# Mutating a nanobody against a bacterial isochorismatase-like protein

The target is an isochorismatase-like domain-containing protein from bacteria.

Target sequence: MKPRINAKRAAVLVLDVQNDLVQITPRIKENRILENIAAVIAAARRRRVPVIHITASVRGDFLDIPRDNPLWDGLRKSRQLIFGTRGAAIHRKVRPLKNELVLNKTCVDPFLTTNLGQALQNHDVNAVILTGLWTNWVVEATARHASDMGYRVFIARECVASNTAENHEFAINHILPTICYVVGVKDVLSALR

Starting nanobody, numbered sequentially along the chain: QVQLVESVGGLVQPGDSLRLSCAASGPTVKIAFMAWFRQVPGKEREFVSHISDDGSTYYADSVEGRFTISRDSAKRTVYLQMNTLAPEDTAAYYCAALTEEEQARLPFLQYDSWGQGTLVTVSS

In silico complex, binder last:
């Protein structure tokens, strides 16, 4: 029996769907990831469920990220996700509306360097629907943090992807089902009708 | 380490086409991405295009529609077909590669192998 999503207490999180990450996500077009996310966003808008967009972007001088860290040293070398660049911009297929929050973080977990927690409280949210890139990074980090805070966490399987199929499959099949509800995009759309 | 060797570039006129190639040699590791970058002296190296091992391609806005990237997995070679060349395309062009192991470990495109570069000059 699939868990029920109460749309009156839900929010959709659109996590790091940015041009620099989209371009390096294998099979994102074939799996229609962006189209599926866009469909969830449209349904949430119709049902007046909050849609909160999360971006990861950093300063061009990198003063806002750690040193001597494999992840952030890699970002320095690639120069991806530089604040204000087209690469750091949210992809046009999931473009926010003016009345939708866009919260920028300088880490993986959006609860740590944004006011996401307060935004969820202000909207009387107790359930989050996670979408975005990548499954074993921001999606998993958000799921772990939100689950620990007592949120009901739902992940639309067709709305998440990762840098490799192996990383995605491990997270979606072995980690995330233990701490949240991994559901189909059709289940989310039905709940948001 | 994977070693990358670009083809010889050239001097061409505006509107001409040129095809660059880059062959990878060395260990028989799987290459997840192969890419082209370019650099004008005195400026930062800029991304041109990349292609993944599943054939997905991406282009910088400045070259999309004019340049085409492709690869031959059997030959471990990437190609850049450059059409409708203009003087602003004058640069040293660099081939880059990222192994599957490195891509899986780190989430960003930190190309860990680079070619020596080859000069393309489009006369004005």
């Amino acid at each position: 029996m699939k868990p029920r999503i109460n749309a009156k207490r839900a929010a959709v999180l659109v996590l790091d769907v940015q041009n620099d990450l989209v371009q390096i996500t294998p099979r994102i077009k074939e799996n229609r990831i962006l189209e599926n996310i866009a469909a969830v966003i449209a349904a949430a808008r119709r049902r007046r469920v909050p849609v909160i967009h999360i971006t990861a972007s950093v300063r061009g001088d990198f003063l806002d990220i750690p040193r001597d860290n494999p992840l952030w040293d890699g970002l320095r070398k690639s120069r991806q996700l530089i604040f204000g660049t087209r690469g750091a911009a949210i992809h046009r297929k999931v473009r926010p509306l003016k009345n939708e929050l866009v919260l920028n973080k300088t880490c993986v977990d959006p609860f740590l360097t944004t006011n996401l927690g307060q935004a969820l409280q202000n909207h009387d949210v107790n359930a989050v629907i996670l979408t975005g890139l990548w499954t074993n990074w921001v999606v998993e980090a958000t799921a772990r943090h939100a689950s620990d805070m007592g949120y009901r966490v739902f992940i639309a399987r067709e709305c998440v992807a990762s840098n490799t199929a192996e990383n995605h499959e491990f997270a979606i099949n072995h980690i995330l089902p233990t701490i949240c509800y991994v559901v189909g995009v059709k289940d989310v759309l039905s709940a948001l009708r | 380490q994977v070693q990358l060797v670009e083809s010889v570039g050239g001097l061409v006129q505006p509107g001409d086409s040129l095809r660059l190639s880059c062959a990878a040699s060395g260990p028989t590791v799987k290459i997840a991405f192969m890419a082209w970058f370019r650099q004008v002296p005195g400026k930062e190296r800029e991304f041109v295009s990349h292609i993944s091992d599943d054939g997905s391609t991406y282009y910088a806005d400045s070259v999309e529609g004019r340049f085409t990237i492709s690869r031959d997995s059997a030959k471990r070679t990437v190609y850049l077909q450059m059409n409708t060349l203009a003087p602003e395309d004058t640069a040293a062009y660099y081939c880059a590669a990222l192994t599957e192991e490195e891509q899986a470990r780190l989430p960003f495109l930190q190309y860990d192998s680079w070619g020596q570069g080859t000069l393309v000059t489009v006369s004005s």

All structures and effects on binding below are computed predictions, plausible estimates that have not been measured.

## 1. D54->Q

With D54->Q in the binder's CDR2, the candidate is expected to bind about as well as the starting design. The aspartate only grazes target R27, and the glutamine does the same, so the negative charge seems to contribute little. The mutation is not kept.

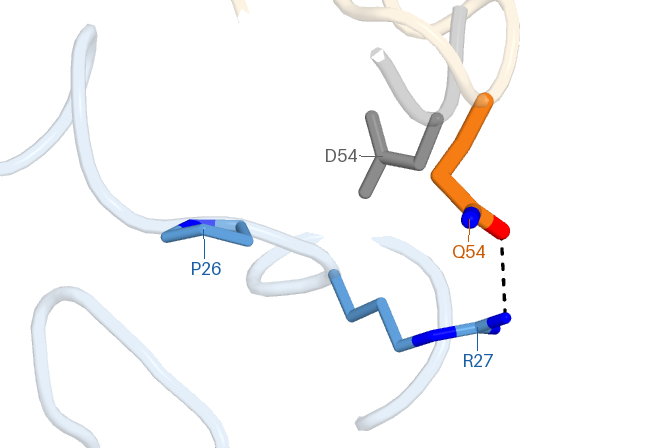
D54->Q near target P26 and R27, with the old side chain in gray, the new one in orange and target residues in blue. Throughout, dashed lines are the polar contacts of just the one model drawn; the text follows the consensus of the predictions, so the two can differ.

## 2. Y58->F

Y58->F, also in CDR2, leaves predicted binding essentially unchanged. The tyrosine brushes target Q23, whereas phenylalanine, lacking the hydroxyl, rests against target Q23 and G87. Binder E64 also gains a salt bridge to target R86. These added contacts bring no clear benefit, and the starting design stays.

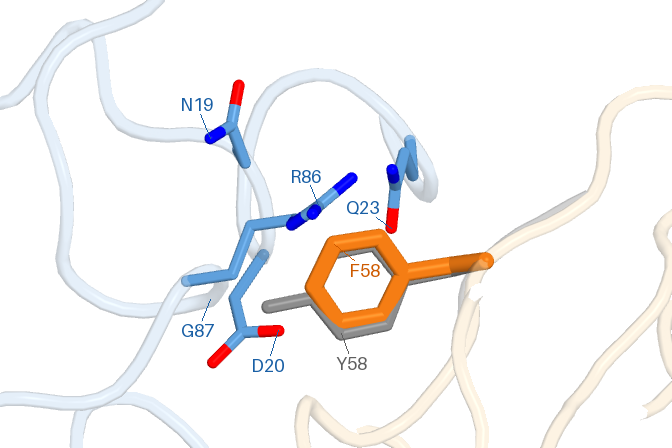
Y58->F near target D20, Q23, R86 and G87, with the old binder laid onto the new pose.

## 3. D54->R

The D54->R candidate is expected to be neither a stronger nor a weaker binder. Where aspartate lightly touches target R27, arginine brings a like charge close to it. That could be repulsive, but the position appears tolerant of charge, perhaps because long side chains can bend away. D54 remains.

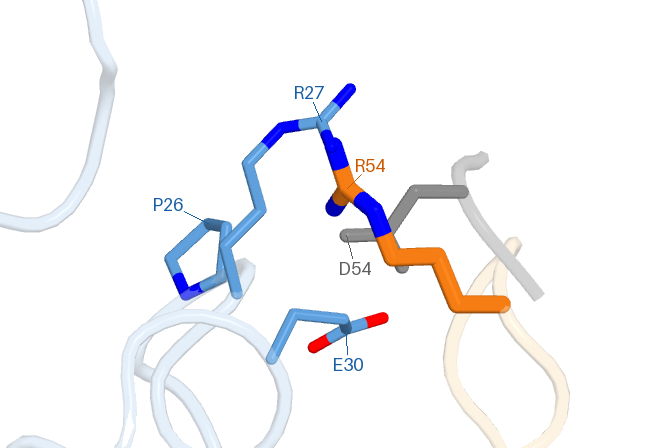
D54->R beside target P26, R27 and E30.

## 4. Q103->F

Q103->F, in the binder's CDR3, is expected to give a much stronger binder. The glutamine hydrogen-bonds to target N163 through both its backbone and its side chain. Phenylalanine keeps the backbone bond and lies against target I24, W134 and N163. The pose shifts, bringing binder P107 against target N163 and binder Q110 against target K77.

The likely explanation is that isoleucine and tryptophan offer a nonpolar surface, and covering it with a ring is worth more than the lost polar bond. This candidate becomes the best design so far.

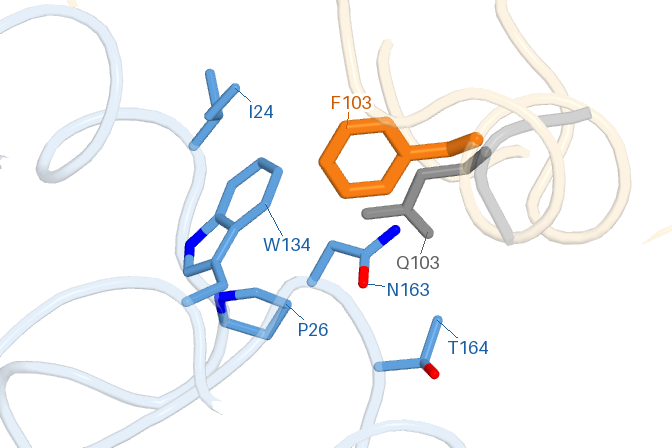
Q103->F among target I24, P26, W134, N163 and T164.

## 5. L109->P

Adding L109->P in CDR3 is expected to make a much weaker binder than the best design so far. Leucine contacts target I24 and Q80, and its backbone hydrogen-bonds to Q80. Proline retains only the I24 contact. The pose shifts, and although binder F103 reaches target P26, binder P107 leaves target N163 and binder F108 leaves target G74.

Proline has no backbone NH and restricts the shape of a loop, either of which could disrupt the hold on Q80. L109 stays.

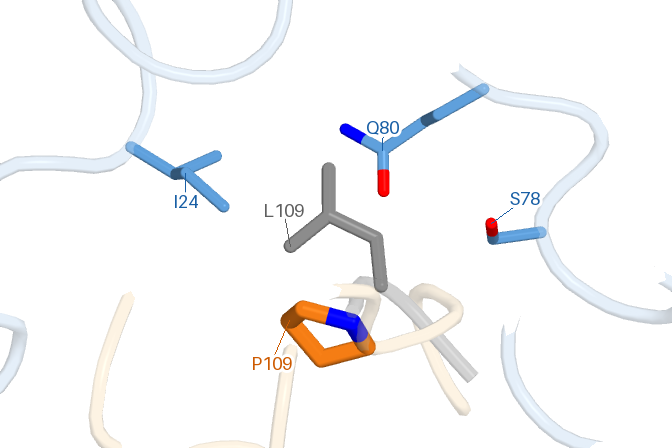
L109->P near target I24, S78 and Q80.

## 6. L106->W + F108->Y

A weaker binder is expected from the CDR3 pair L106->W + F108->Y. Tryptophan sits against target P70, as leucine does. Tyrosine keeps the phenylalanine's contacts with target L71, L75 and L81 but trades target G74 for W72. In the shifted pose, binder F103 meets target P26 and binder A104 gains a backbone bond to target N163, while binder P107 and Q110 lose target N163 and K77, respectively.

A hydroxyl may be unwelcome among these leucines, but this candidate cannot separate the two mutations. Neither is kept.

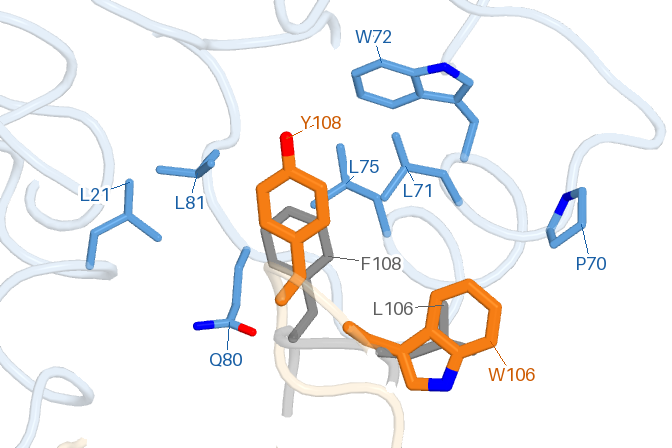
L106->W + F108->Y with target P70, L71, W72, L75 and L81.

## 7. L109->F

With L109->F, the nanobody is expected to be a weaker binder. Like proline, phenylalanine still touches target I24 but loses both the packing and the backbone bond to target Q80. Binder P107 and F108 again lose target N163 and G74, respectively, though binder H50 bonds to the backbone of target Q23 and binder F103 reaches target P26.

Phenylalanine does have a backbone NH, so its bulk may be what displaces the loop from Q80. Leucine is retained.

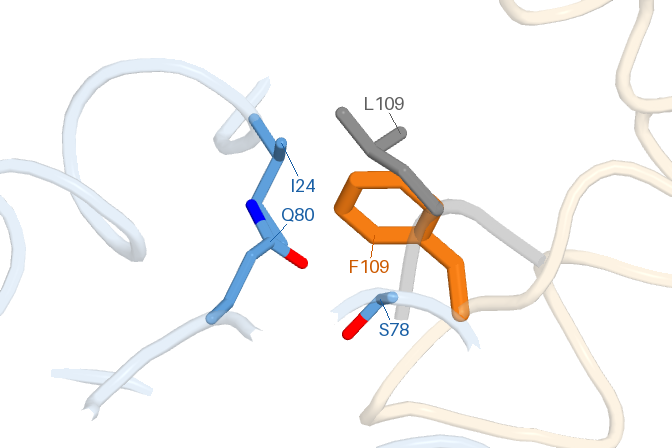
L109->F beside target I24, S78 and Q80.

## 8. S56->N + Y58->K

Together, S56->N + Y58->K in CDR2 are expected to produce a stronger binder. Serine has no consistent target contact, while asparagine skims target Q23 and K29. At position 58, tyrosine's packing against target Q23 gives way to a salt bridge between lysine and target D20. Binder H50 and the backbone of binder T57 also gain hydrogen bonds to Q23.

Pairing with the acidic D20 and satisfying the amide of Q23 plausibly suit this polar helical patch, though neither mutation can take the credit alone. Both join F103 in the best design so far.

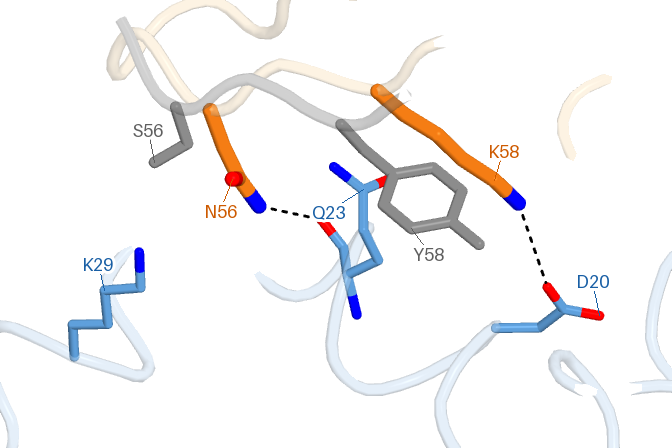
S56->N + Y58->K near target D20, Q23 and K29.

## 9. F108->Y

F108->Y on its own is expected to yield a weaker binder. Phenylalanine nestles against target L71, G74, L75 and L81. Tyrosine exchanges L81 for target S78 and hydrogen-bonds to the backbones of target P70 and L71. Binder F103 gains target P26, but binder L106, L109 and Q110 lose their packing against target P70, Q80 and G74, respectively.

Accommodating the hydroxyl seems to cost the surrounding loop more than the new bonds return, which also fits the earlier pair containing this mutation. F108 stays.

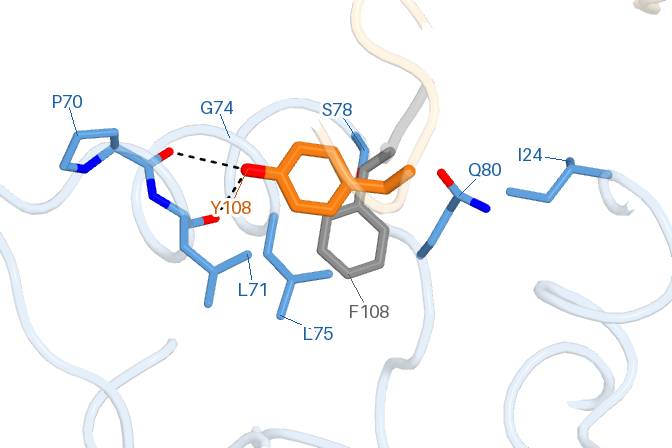
F108->Y among target P70, L71, G74, L75 and S78.

## 10. N56->Y

The candidate carrying N56->Y is expected to be a weaker binder. Asparagine's glancing contacts with target Q23 and K29 become equally faint ones with target K29 and E30, and binder H50 loses its hydrogen bond to Q23. The large ring may disturb the polar network without finding a surface to cover. N56 is retained.

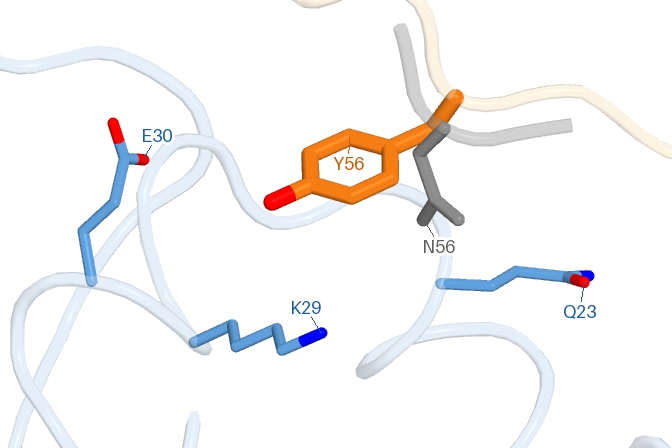
N56->Y near target Q23, K29 and E30.

## 11. N56->D + K58->R

For N56->D + K58->R, the expectation is a weaker binder. Aspartate turns a light touch on target K29 into a salt bridge. Arginine preserves the lysine's bridge to target D20 while also leaning on and hydrogen-bonding to target Q23. Elsewhere, binder D112 pairs with target K77.

However, binder H50 and T57 lose their bonds to Q23. Those may matter more than the added charge pairs, which often gain little when exposed to water. The responsible mutation is unclear, and both are dropped.

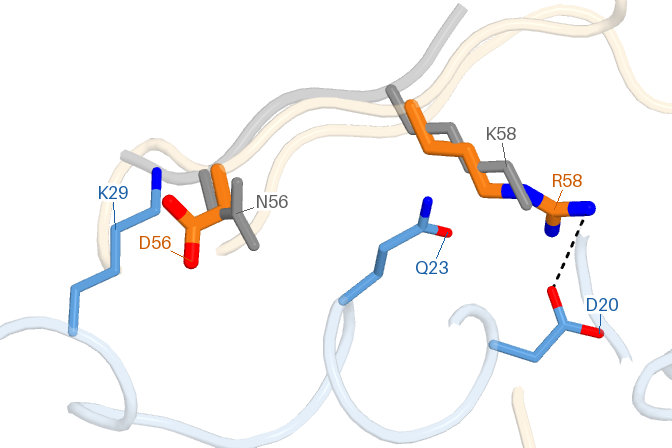
N56->D + K58->R with target D20, Q23 and K29.

## 12. N56->H + L109->I

N56->H + L109->I is expected to make a much weaker binder. Histidine grazes target Q23 but, unlike asparagine, not K29. Isoleucine reproduces leucine's contacts with target I24 and Q80, including the backbone bond. Binder T57 loses its bond to Q23, and binder Q110 moves off target G74.

These modest changes do not explain so large a drop, nor show which mutation causes it. Neither is carried forward.

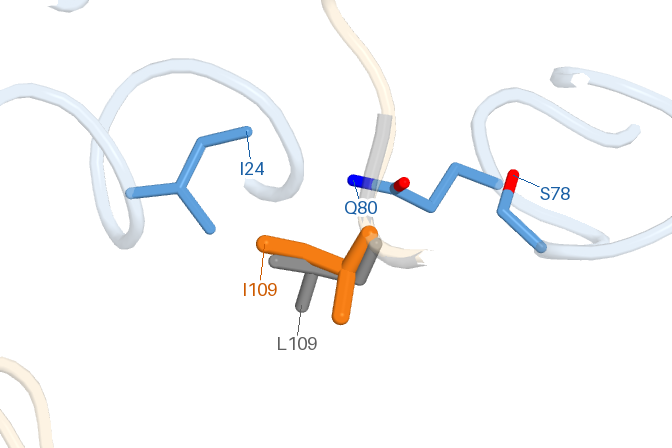
L109->I near target I24, S78 and Q80.

## 13. D54->E + L106->R

With D54->E + L106->R, spanning CDR2 and CDR3, the candidate is expected to be a stronger binder. In the best design so far, D54 hydrogen-bonds to the backbone of target R27. The longer glutamate keeps that bond and also lies against target P26, as binder F103 now does. At position 106, leucine's contact with target P70 is replaced by a bond from the arginine's backbone to target N163.

Better coverage of P26 and a further link to N163 could each help, but their effects are not separated here. Both mutations are carried forward.

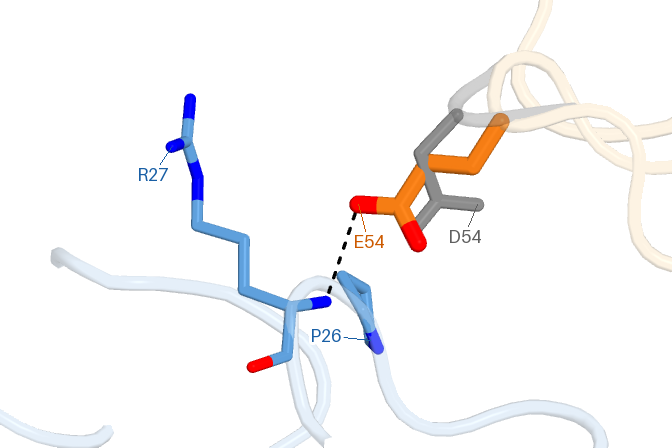
D54->E beside target P26 and R27.

## 14. N56->G + F103->L

A much weaker binder is expected from N56->G + F103->L. Glycine gives up asparagine's slight contact with target Q23. Leucine keeps the backbone bond to target N163 but loses the ring's packing against target I24, P26, W134 and N163. Binder R106 also loses its bond to N163, while binder A104 gains contact with target T164.

Losing the ring is a plausible cause, given the effect of Q103->F, although glycine's flexibility may contribute too. Neither mutation is kept.

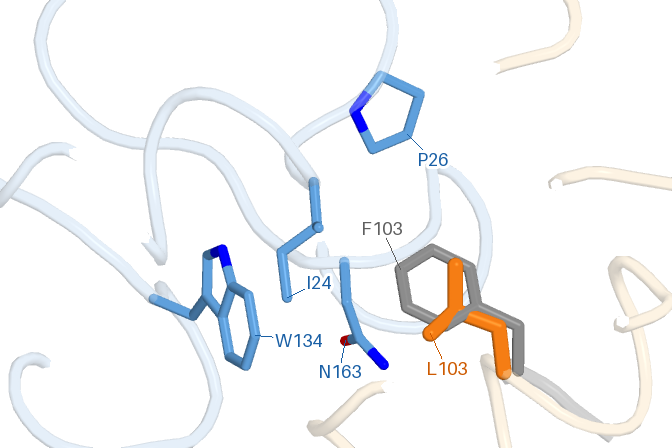
F103->L among target I24, P26, W134 and N163.

## 15. R106->H

After R106->H, the nanobody is expected to bind about as well as the best design so far. Arginine's backbone bond to target N163 dwindles to a faint contact, suggesting that neither this bond nor the arginine side chain is essential. R106 stays.

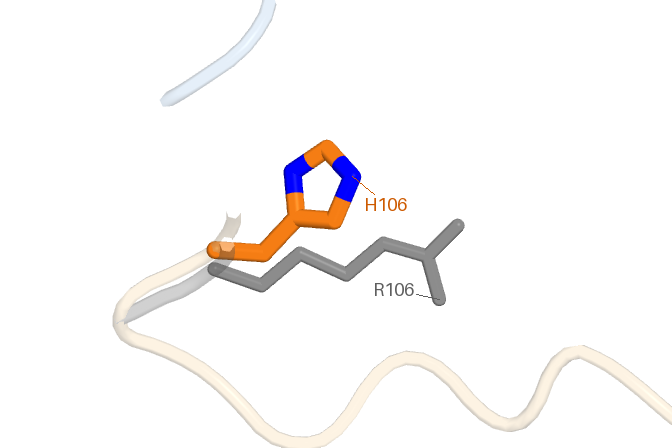
R106->H, with no target residue close enough to be drawn.

## The final design

The best design overall is candidate 13, carrying D54->E + S56->N + Y58->K + Q103->F + L106->R. It is expected to be a much stronger binder than the starting nanobody, and its interface is predicted with confidence.

Final sequence: QVQLVESVGGLVQPGDSLRLSCAASGPTVKIAFMAWFRQVPGKEREFVSHISDEGNTKYADSVEGRFTISRDSAKRTVYLQMNTLAPEDTAAYYCAALTEEEFARRPFLQYDSWGQGTLVTVSS

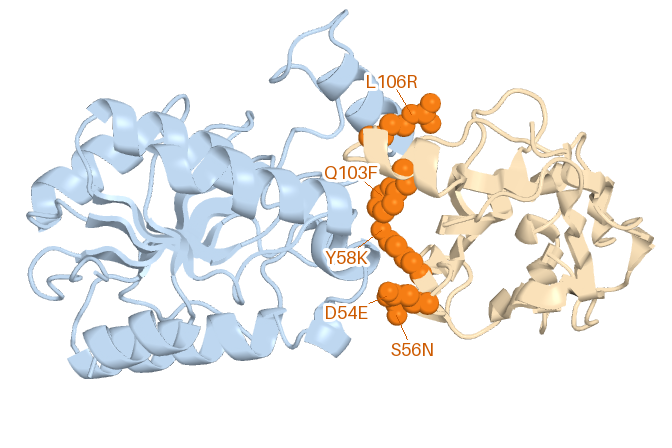
The whole final complex, with the target in pale blue, the binder in pale orange and side chains that differ from the start as orange spheres.

## What this target wants from a binder

The predictions favor a CDR3 that covers the target's nonpolar surface. The clearest preference is for phenylalanine at binder position 103, against target I24, P26 and W134. Binder P107, never varied, sits against target L71, W134 and W137. Binder position 108 does better with phenylalanine than tyrosine beside target L71, L75 and L81. Position 109 favors leucine, which touches target I24 and preserves a backbone bond to target Q80.

In CDR2, the predictions favor polar partners: binder N56 together with K58, which pairs with target D20, while binder H50 and T57 hydrogen-bond to target Q23. Binder framework residues D61 and E64 add salt bridges to target R86. Binder positions 54 and 106 appear more permissive, although E54 and R106 are favored as a pair.

The predictions argue against proline or phenylalanine at binder position 109, tyrosine at 56 or 108, and giving up the ring at 103. They also discourage adding hydrogen bonds or salt bridges at the expense of CDR3 packing or the network around target Q23.